Nanobody mutations against a Pseudomonadota chromosome partitioning protein

The target is a chromosome partitioning protein from Pseudomonadota, and the sequence used may be a single domain of it. The site combines the end of a helix and the following loop, Phe26 to Glu31, with a helix near the C-terminus that carries Leu208, Ala211, Gln212 and Ile215. All structures and binding effects here are computed rather than measured, so they may be mistaken.

Target sequence: MPVISLVSPKGGAGKTTASVVLAGEFAQTGEEVTIIDADPNTPVVTWAARPNKPNNIKVITDKSEETILDNIKEASKTSKLVIVDLEGTANMRVTYAISQSDLVLIPVKPSMLDAKEAAKAISLVRRTEDMSSRKIPYAVIFSQMPAALVTKNFKDIAIQFQRLDVPVLDVQMIDREAYRTIFSIGGTIHTLTDKQVGGLEAARANALSFAQAVIGRLKSKQIAAA

Starting nanobody (VHH): EVQLVESGGGLVQPGGSLRLSCAASDYNFSELSLGWYRQAPGKGREFVAAIGTSGSTRYADSVKGRFTISRDNSKNTVYLQMNSLRAEDTAVYYCAAWDLGRGFRLYWGQGTQVTVSS

Modelled complex:
């Protein structure tokens, strides 16, 4: 079963939002999904304690490099998707989780300063490849993108990543109020109502496109590995 | 592509029952996750129920205990048994399929009308 790790070197880049939104899209299918909350601040556990979490999203906490591999292995036996919500700190637990990932996603805000911080997460993936002697697929996902036209500054950042051969996901996570609302009242963008937040249809379309891009990236790598 | 054809909609009295069927035209039906959504006039499309490839199910709170989703892989068909129907269940019901093996693609049927009225 695929294992996807989300890694961000800087807080507020949308790591946990991406984890929960992806799980929420997958849960719409009725399939089991597990999120392993491996962030010291336990943001996914905090979200899960609120009402309306779908019963087919399971959340477990991991706090140790001695348990992370076993937790991933056990979740992979019962879940169609395993998501690991990682801190961005270079440590053995994060390295072990990355080593077991079929894809590492690195959320980045669309600014040059935040793009430079992403290099730390990319470096961690590349060092983990060296230590594990296997290629670890990864991609940057731009988060908190404005809904308006793509800016020239964003295009310049995207060109820089392309020049550095940094893989970038074809879909961005747009800045949507619904993505924030699930962290205040619980549930997923599919348990919210139009009375609770506006723009749900656009948020749901963006979330679906995001999940499709993620799954499409996994399929491409698995085909190439075979 | 996956083609989905719903049937079984109609007019039913409050408290009555209705069974919806959705036939899928896909050779890999067992690899599809399947669901039902509904749309009342002037409202957005609302989740009703889903059934995964392993048979695990999920229901909207508004239908729990009254509706049952099931699948028959030998007939390439997903069902929605609707019991204890209420006026607020009136909507067009859409079959949905997620193709997890082919890029997480989402497919919709054309819909079938369910009307709950005295």
């Amino acid at each position: 079963m695929p294992v996807i790790s989300l890694v961000s070197p800087k807080g507020g880049a949308g790591k946990t939002t991406a984890s929960v939104v992806l799980a929420g899209e997958f849960a719409q299918t009725g399939e089991e999904v597990t999120i392993i909350d491996a962030d010291p601040n336990t943001p996914v556990v905090t979200w899960a304690a609120r009402p309306n979490k779908p019963n087919n999203i399971k959340v477990i906490t991991d706090k140790s490099e001695e348990t992370i591999l076993d937790n991933i292995k056990e979740a992979s036996k019962t879940s169609k998707l395993v998501i690991v919500d990682l801190e961005g700190t270079a440590n053995m637990r994060v390295t072990y989780a990355i080593s077991q990932s079929d894809l590492v996603l690195i959320p980045v805000k669309p600014s040059m300063l935040d793009a430079k911080e992403a290099a730390k997460a990319i470096s961690l993936v590349r060092r983990t490849e060296d230590m594990s002697s296997r290629k670890i697929p990864y991609a940057v996902i731009f988060s908190q993108m404005p809904a308006a036209l793509v800016t020239k500054n964003f295009k310049d950042i995207a060109i820089q990543f392309q020049r550095l051969d940094v893989p970038v996901l074809d879909v961005q996570m747009i800045d949507r109020e619904a993505y924030r609302t699930i962290f205040s009242i619980g549930g997923t963008i599919h348990t919210l109502t139009d009375k609770q937040v506006g723009g749900l249809e656009a948020a749901r379309a963006n979330a679906l496109s995001f999940a499709q891009a993620v799954i499409g990236r996994l399929k491409s790598k698995q085909i190439a590995a075979a | 592509e996956v083609q989905l054809v719903e049937s079984g909609g109609g007019l039913v009295q409050p408290g009555g029952s209705l069974r919806l069927s959705c036939a899928a035209s896909d050779y890999n039906f067992s690899e599809l996750s399947l669901g039902w959504y509904r749309q009342a006039p002037g409202k957005g499309r609302e989740f009703v129920a889903a059934i995964g490839t392993s048979g695990s199910t999920r229901y909207a709170d508004s239908v729990k205990g009254r509706f049952t989703i099931s699948r028959d892989n030998s007939k390439n068909t997903v069902y929605l048994q609707m019991n204890s129907l209420r006026a607020e269940d009136t909507a067009v019901y859409y079959c949905a399929a997620w193709d997890l093996g082919r890029g997480f693609r989402l497919y919709w049927g054309q819909g079938t009308q369910v009307t709950v009225s005295s």

Residues are numbered sequentially along each chain, not by an antibody scheme. At the start, the binder's CDR1 and CDR2 meet target Gln28 to Glu31, while CDR3 reaches across Phe26 to the C-terminal helix. Each variant is made from the current lead and compared with it.

The first variant combines G52Y and S56K in CDR2, and the modelled interface deteriorates sharply. Binder Gly52 lies lightly against target Thr29, Gly30 and Glu31, and binder Ser56 hydrogen-bonds to the Gly30 backbone. The variant has no reliable pose. A ring may not fit so near the target loop, though the lysine could also contribute.

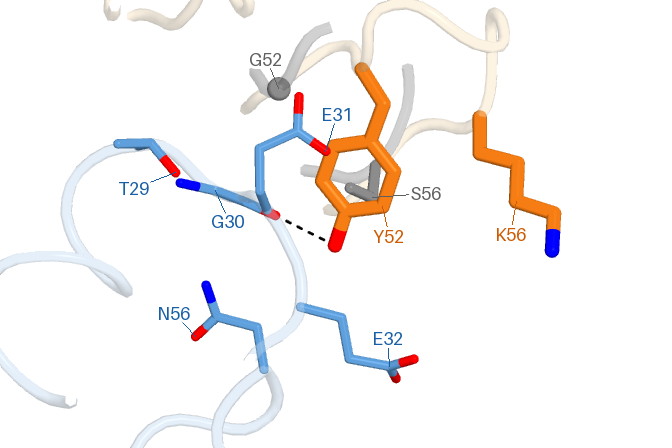
G52Y and S56K near target Thr29, Gly30, Glu31, Glu32 and Asn56, with old side chains gray, new ones orange and target residues blue. Dashes in these pictures mark polar contacts in a single prediction; the discussion ignores those that don't recur across predictions.

With L106S in CDR3, the modelled interface deteriorates. Binder Leu106 rests on target Leu208, and with serine the model cannot place the binder with confidence. A short polar side chain probably cannot replace that hydrophobic contact.

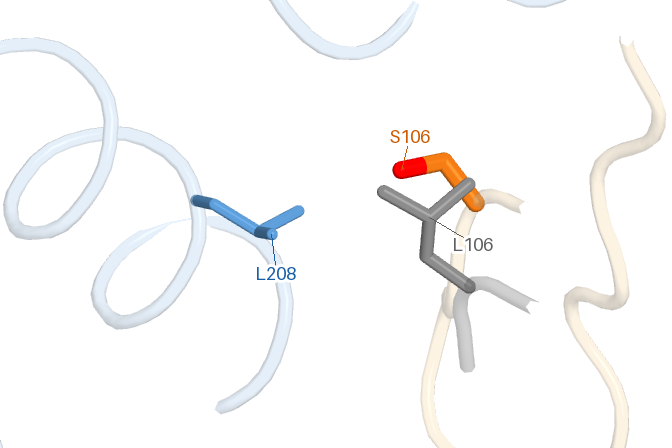
L106S beside target Leu208.

Pairing S33Y in CDR1 with T53K in CDR2 makes the modelled interface deteriorate badly. Binder Ser33 packs against target Thr29 and hydrogen-bonds to Glu31, while binder Thr53 hydrogen-bonds to Glu31 and Lys80. No dependable pose emerges. Tyrosine may crowd the loop, or the new lysine may be repelled by target Lys80.

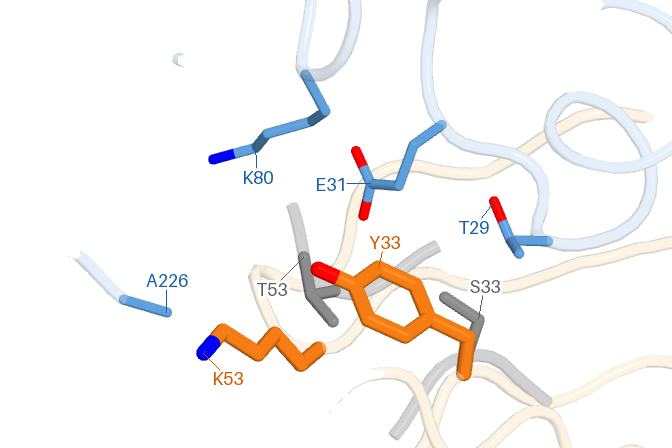
S33Y and T53K with target Thr29, Glu31, Lys80 and Ala226.

S33E alone also causes the modelled interface to deteriorate steeply. The serine's contacts with target Thr29 and Glu31 give way to an uncertain pose. Glutamate is longer and would bring negative charge close to Glu31, so size and repulsion are both plausible causes.

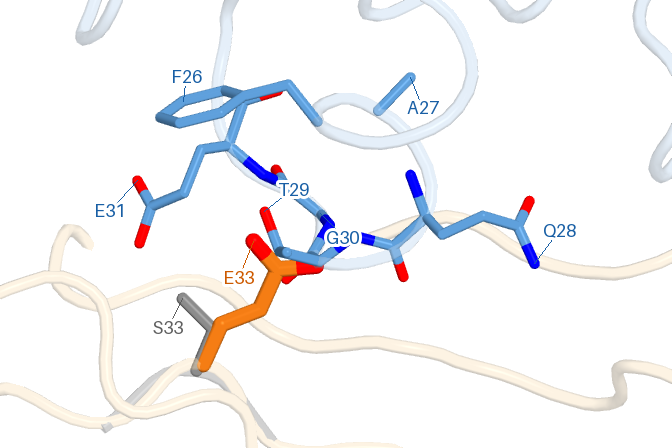
S33E laid onto the earlier design's pose, with target Phe26 through Glu31.

The CDR3 mutations G101S and R102S come next, and the modelled interface improves. Both original residues only graze target Lys219. Binder Ser101 now brushes target Ser220, Ile223 and Ala224, and Ser102 makes no lasting contact. These faint contacts explain little, although removing an arginine near a lysine might ease repulsion. The variant becomes the current lead.

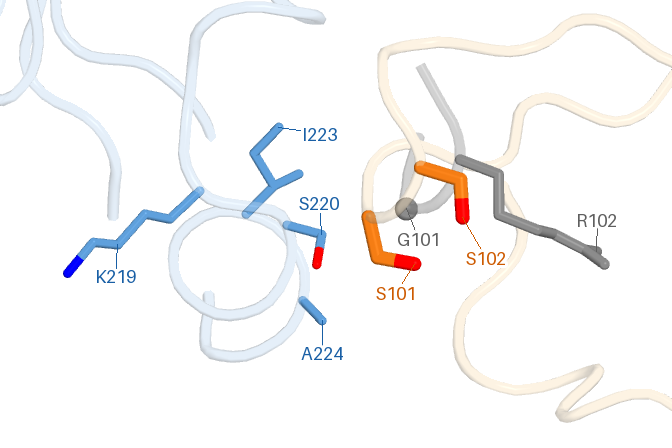
G101S and R102S near target Lys219, Ser220, Ile223 and Ala224.

The modelled interface deteriorates with L34R in CDR1 and I51R in CDR2. Both positions skim target Thr29 before and after, and binder Arg51 also skims Gly30, so the contacts do not account for the result. These positions usually face a nanobody's hydrophobic core, where arginines could disturb the support for the loops.

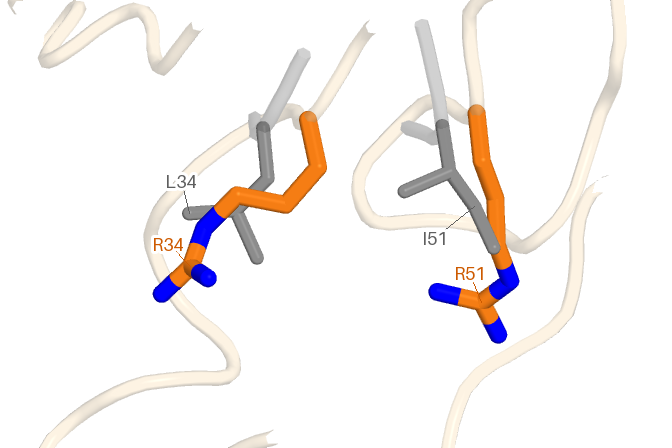
L34R and I51R, with no target residue close enough to be drawn.

Under G52I, the modelled interface deteriorates severely. Glycine's light contact with target Thr29, Gly30 and Glu31 is replaced by no trustworthy pose at all. With only one mutation involved, this suggests that the target loop leaves too little room for a branched side chain.

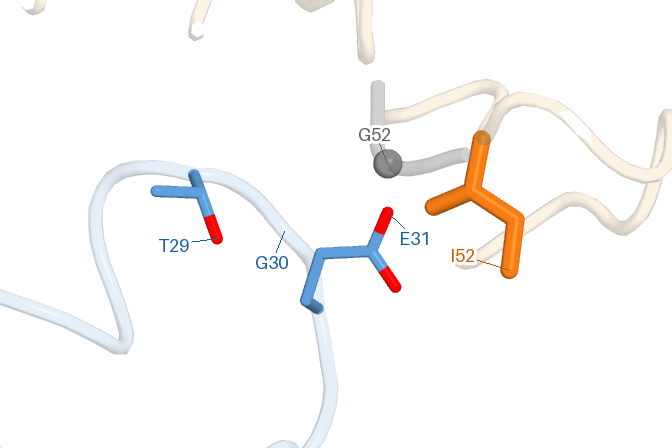
G52I against target Thr29, Gly30 and Glu31.

With F104M in CDR3, the modelled interface improves greatly. In the current lead, binder Phe104 packs against target Phe26, Thr29, Ala211, Gln212 and Ile215. Methionine keeps Phe26, Ala211 and Ile215, and its backbone hydrogen-bonds to Gln212. Elsewhere, binder Ser56 gains contact with target Glu32, and binder Leu100 with target Lys80. A flexible hydrophobic chain may fit between the helices more easily than a rigid ring. The mutation is carried forward.

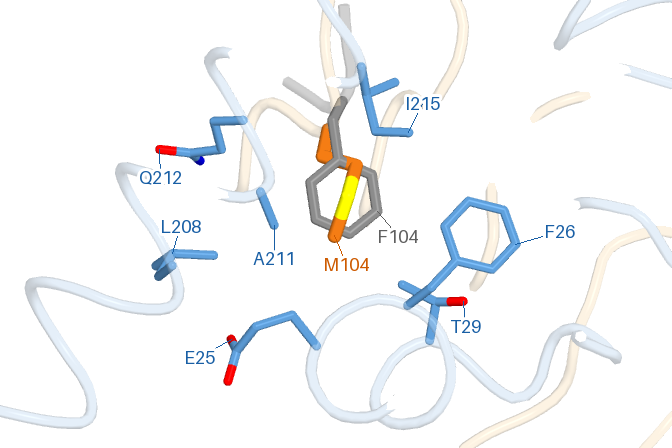
F104M among target Glu25, Phe26, Thr29, Leu208, Ala211, Gln212 and Ile215.

When A50N in CDR2 is combined with S101I in CDR3, the modelled interface deteriorates markedly. Binder Ala50 packs on target Thr29, whereas asparagine hydrogen-bonds to the backbone of Thr29 and Gly30. Binder Ile101 turns a faint contact into packing on target Ser220 and Ala224. However, binder Ser56 loses target Gly30 and Glu32, and binder Arg58 loses target Asn56. The new contacts may come at the cost of how CDR2 sits, but neither mutation is tested alone.

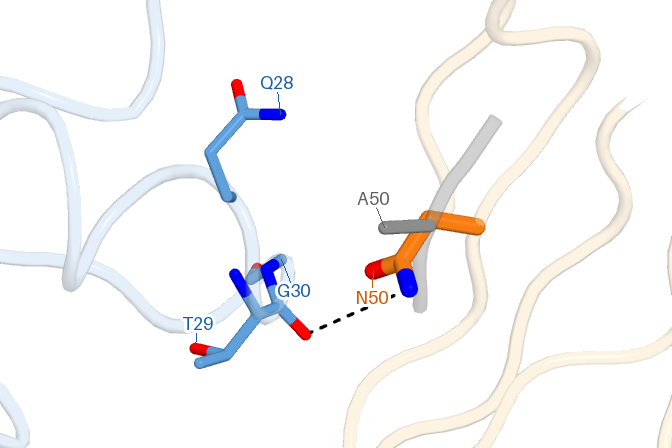
A50N beside target Gln28, Thr29 and Gly30.

G52S makes the modelled interface deteriorate sharply. Serine packs on target Glu31, which glycine only brushes, but binder Ala50 loses target Thr29, binder Thr53 its hydrogen bond to Lys80, and binder Ser56 its bond to Gly30. Taken with the tyrosine and isoleucine variants, this suggests that even a small side chain displaces CDR2.

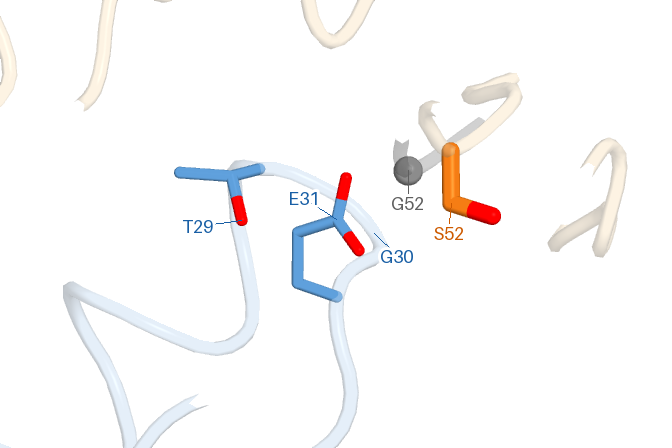
G52S against target Thr29, Gly30 and Glu31.

The next variant carries S33A in CDR1 and G103R in CDR3, and the modelled interface improves. Binder residue 33 trades its packing on target Thr29 and its hydrogen bond to Glu31 for packing on Glu31. Gly103 only skims target Gln212, Ile215 and Gly216, whereas arginine lies against Gln222.

The pose also shifts. Binder Gly52 forms a backbone-to-backbone hydrogen bond with target Thr29, and in the framework Tyr37 reaches target Leu208 and the Gly44 backbone bonds to target Glu201. Binder Thr53 releases target Lys80, and binder Ser56 loses its Gly30 hydrogen bond and its Glu32 contact. The gain may reflect this new seating and cannot be assigned to either mutation. Both join the current lead.

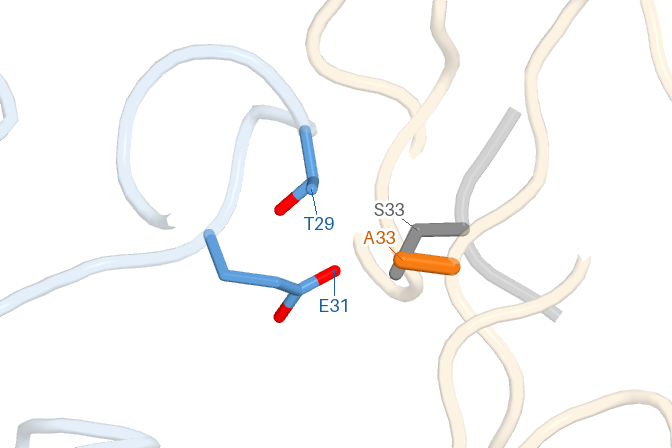
S33A beside target Thr29 and Glu31.

With A33R, the modelled interface deteriorates heavily. Alanine sits against target Glu31, and although arginine could in principle pair with that charge, no convincing pose is found. Since tyrosine and glutamate also appear in poor variants, limited space at position 33 is a likelier explanation than charge.

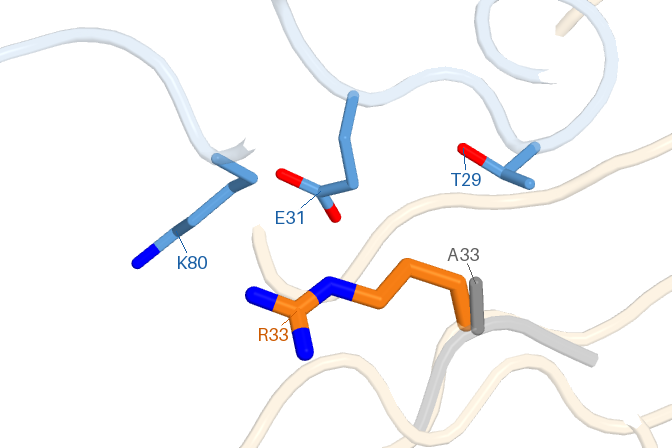
A33R near target Thr29, Glu31 and Lys80.

For T53L in CDR2 with L100F in CDR3, the modelled interface deteriorates. Binder Leu53 keeps the packing and backbone hydrogen bond to target Glu31, but lacks threonine's side-chain bond. Residue 100 moves from target Pro2, Phe26 and Ile215 to Phe26, Glu31 and Lys80. The backbone bonds of binder Gly44 and Gly52 disappear. Binder Lys43 gains a salt bridge to target Glu201, but binder Glu46 also approaches that like charge. Either mutation could be unsettling the pose.

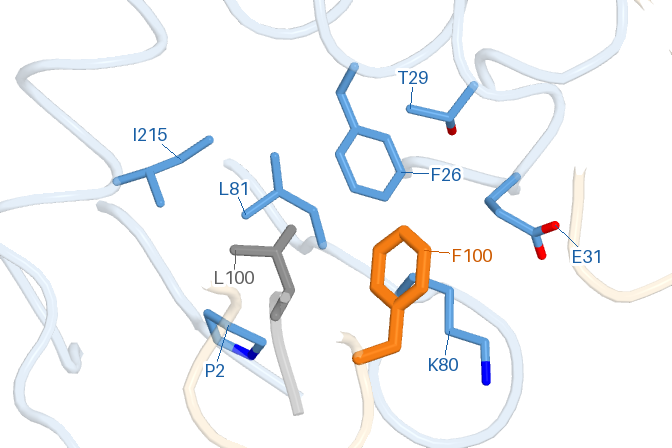
L100F among target Pro2, Phe26, Thr29, Glu31, Lys80, Leu81 and Ile215.

R58Y in CDR2 together with R103Y in CDR3 makes the modelled interface deteriorate substantially. Binder Arg58 packs on target Gln28 and hydrogen-bonds to Asn55 and Asn56, while tyrosine only packs on Pro54 and Asn56. Residue 103 leaves target Gln222 for Gly216 and Lys219. The pose shifts, with binder Tyr37 exchanging target Leu208 for Gln28 and binder Gly44 losing target Glu201. Arginine's reach and hydrogen bonding may suit these polar edges, though the mutations cannot be separated.

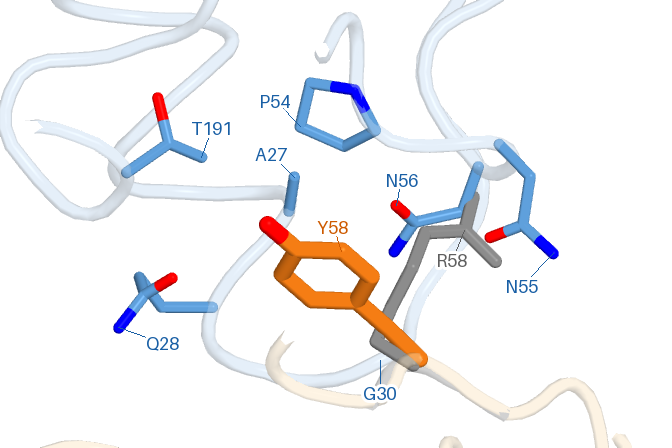
R58Y with the old binder laid onto the new pose, near target Gln28, Pro54, Asn55 and Asn56.

With M104D and L106N in CDR3, the modelled interface deteriorates drastically. In the current lead's pose, binder Met104 packs on target Pro2, Leu218 and Lys221, and binder Leu106 on target Gln212. The variant yields no reliable pose. Short polar side chains probably cannot supply this packing, consistent with the L106S result.

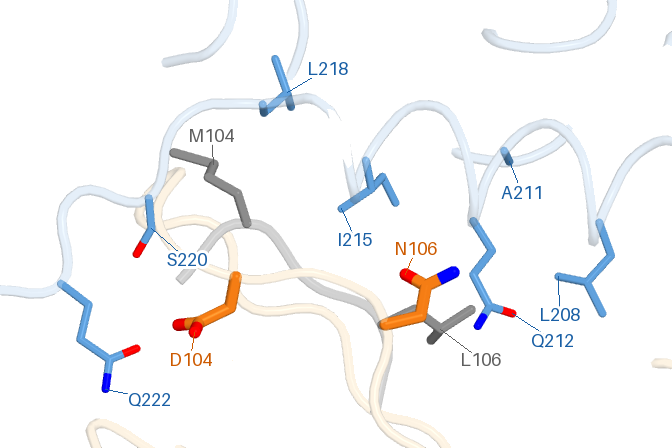
M104D and L106N laid onto the earlier design's pose, near target Leu208, Gln212, Ile215, Leu218 and Gln222.

The best design overall carries S33A, G101S, R102S, G103R and F104M. Its modelled interface is greatly improved over the start and is predicted with confidence.

Final sequence: EVQLVESGGGLVQPGGSLRLSCAASDYNFSELALGWYRQAPGKGREFVAAIGTSGSTRYADSVKGRFTISRDNSKNTVYLQMNSLRAEDTAVYYCAAWDLSSRMRLYWGQGTQVTVSS

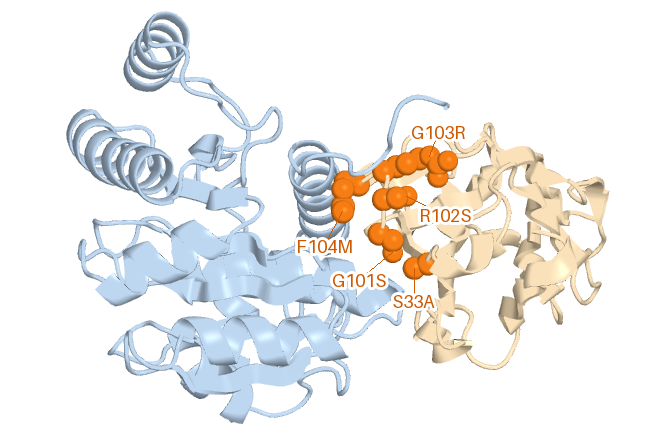
The final complex, with the target pale blue, the binder pale orange and side chains that differ from the start as orange spheres.

Against the target's Thr29 to Glu31 stretch, the predictions favor a close approach with small binder residues: glycine at 52 and alanine or serine at 33. The preferred pose also keeps binder Ala50 on target Thr29, Thr53 hydrogen-bonded to Glu31, and Arg58 bonded to Asn55 and Asn56, although these positions are changed only in paired variants.

Over target Pro2, Phe26 and the C-terminal helix, the predictions favor hydrophobic packing from binder Trp98, Leu100, Met104 and Leu106, with methionine clearly preferred to phenylalanine at 104. The backbone of binder Ser102 and the side chain of Arg103 engage the target's tail, and framework Tyr37 and Trp108 cover target Leu208. The changes to avoid, by these predictions, are any side chain at 52, long or bulky ones at 33, short polar replacements for the CDR3 hydrophobic residues, and paired arginines at 34 and 51.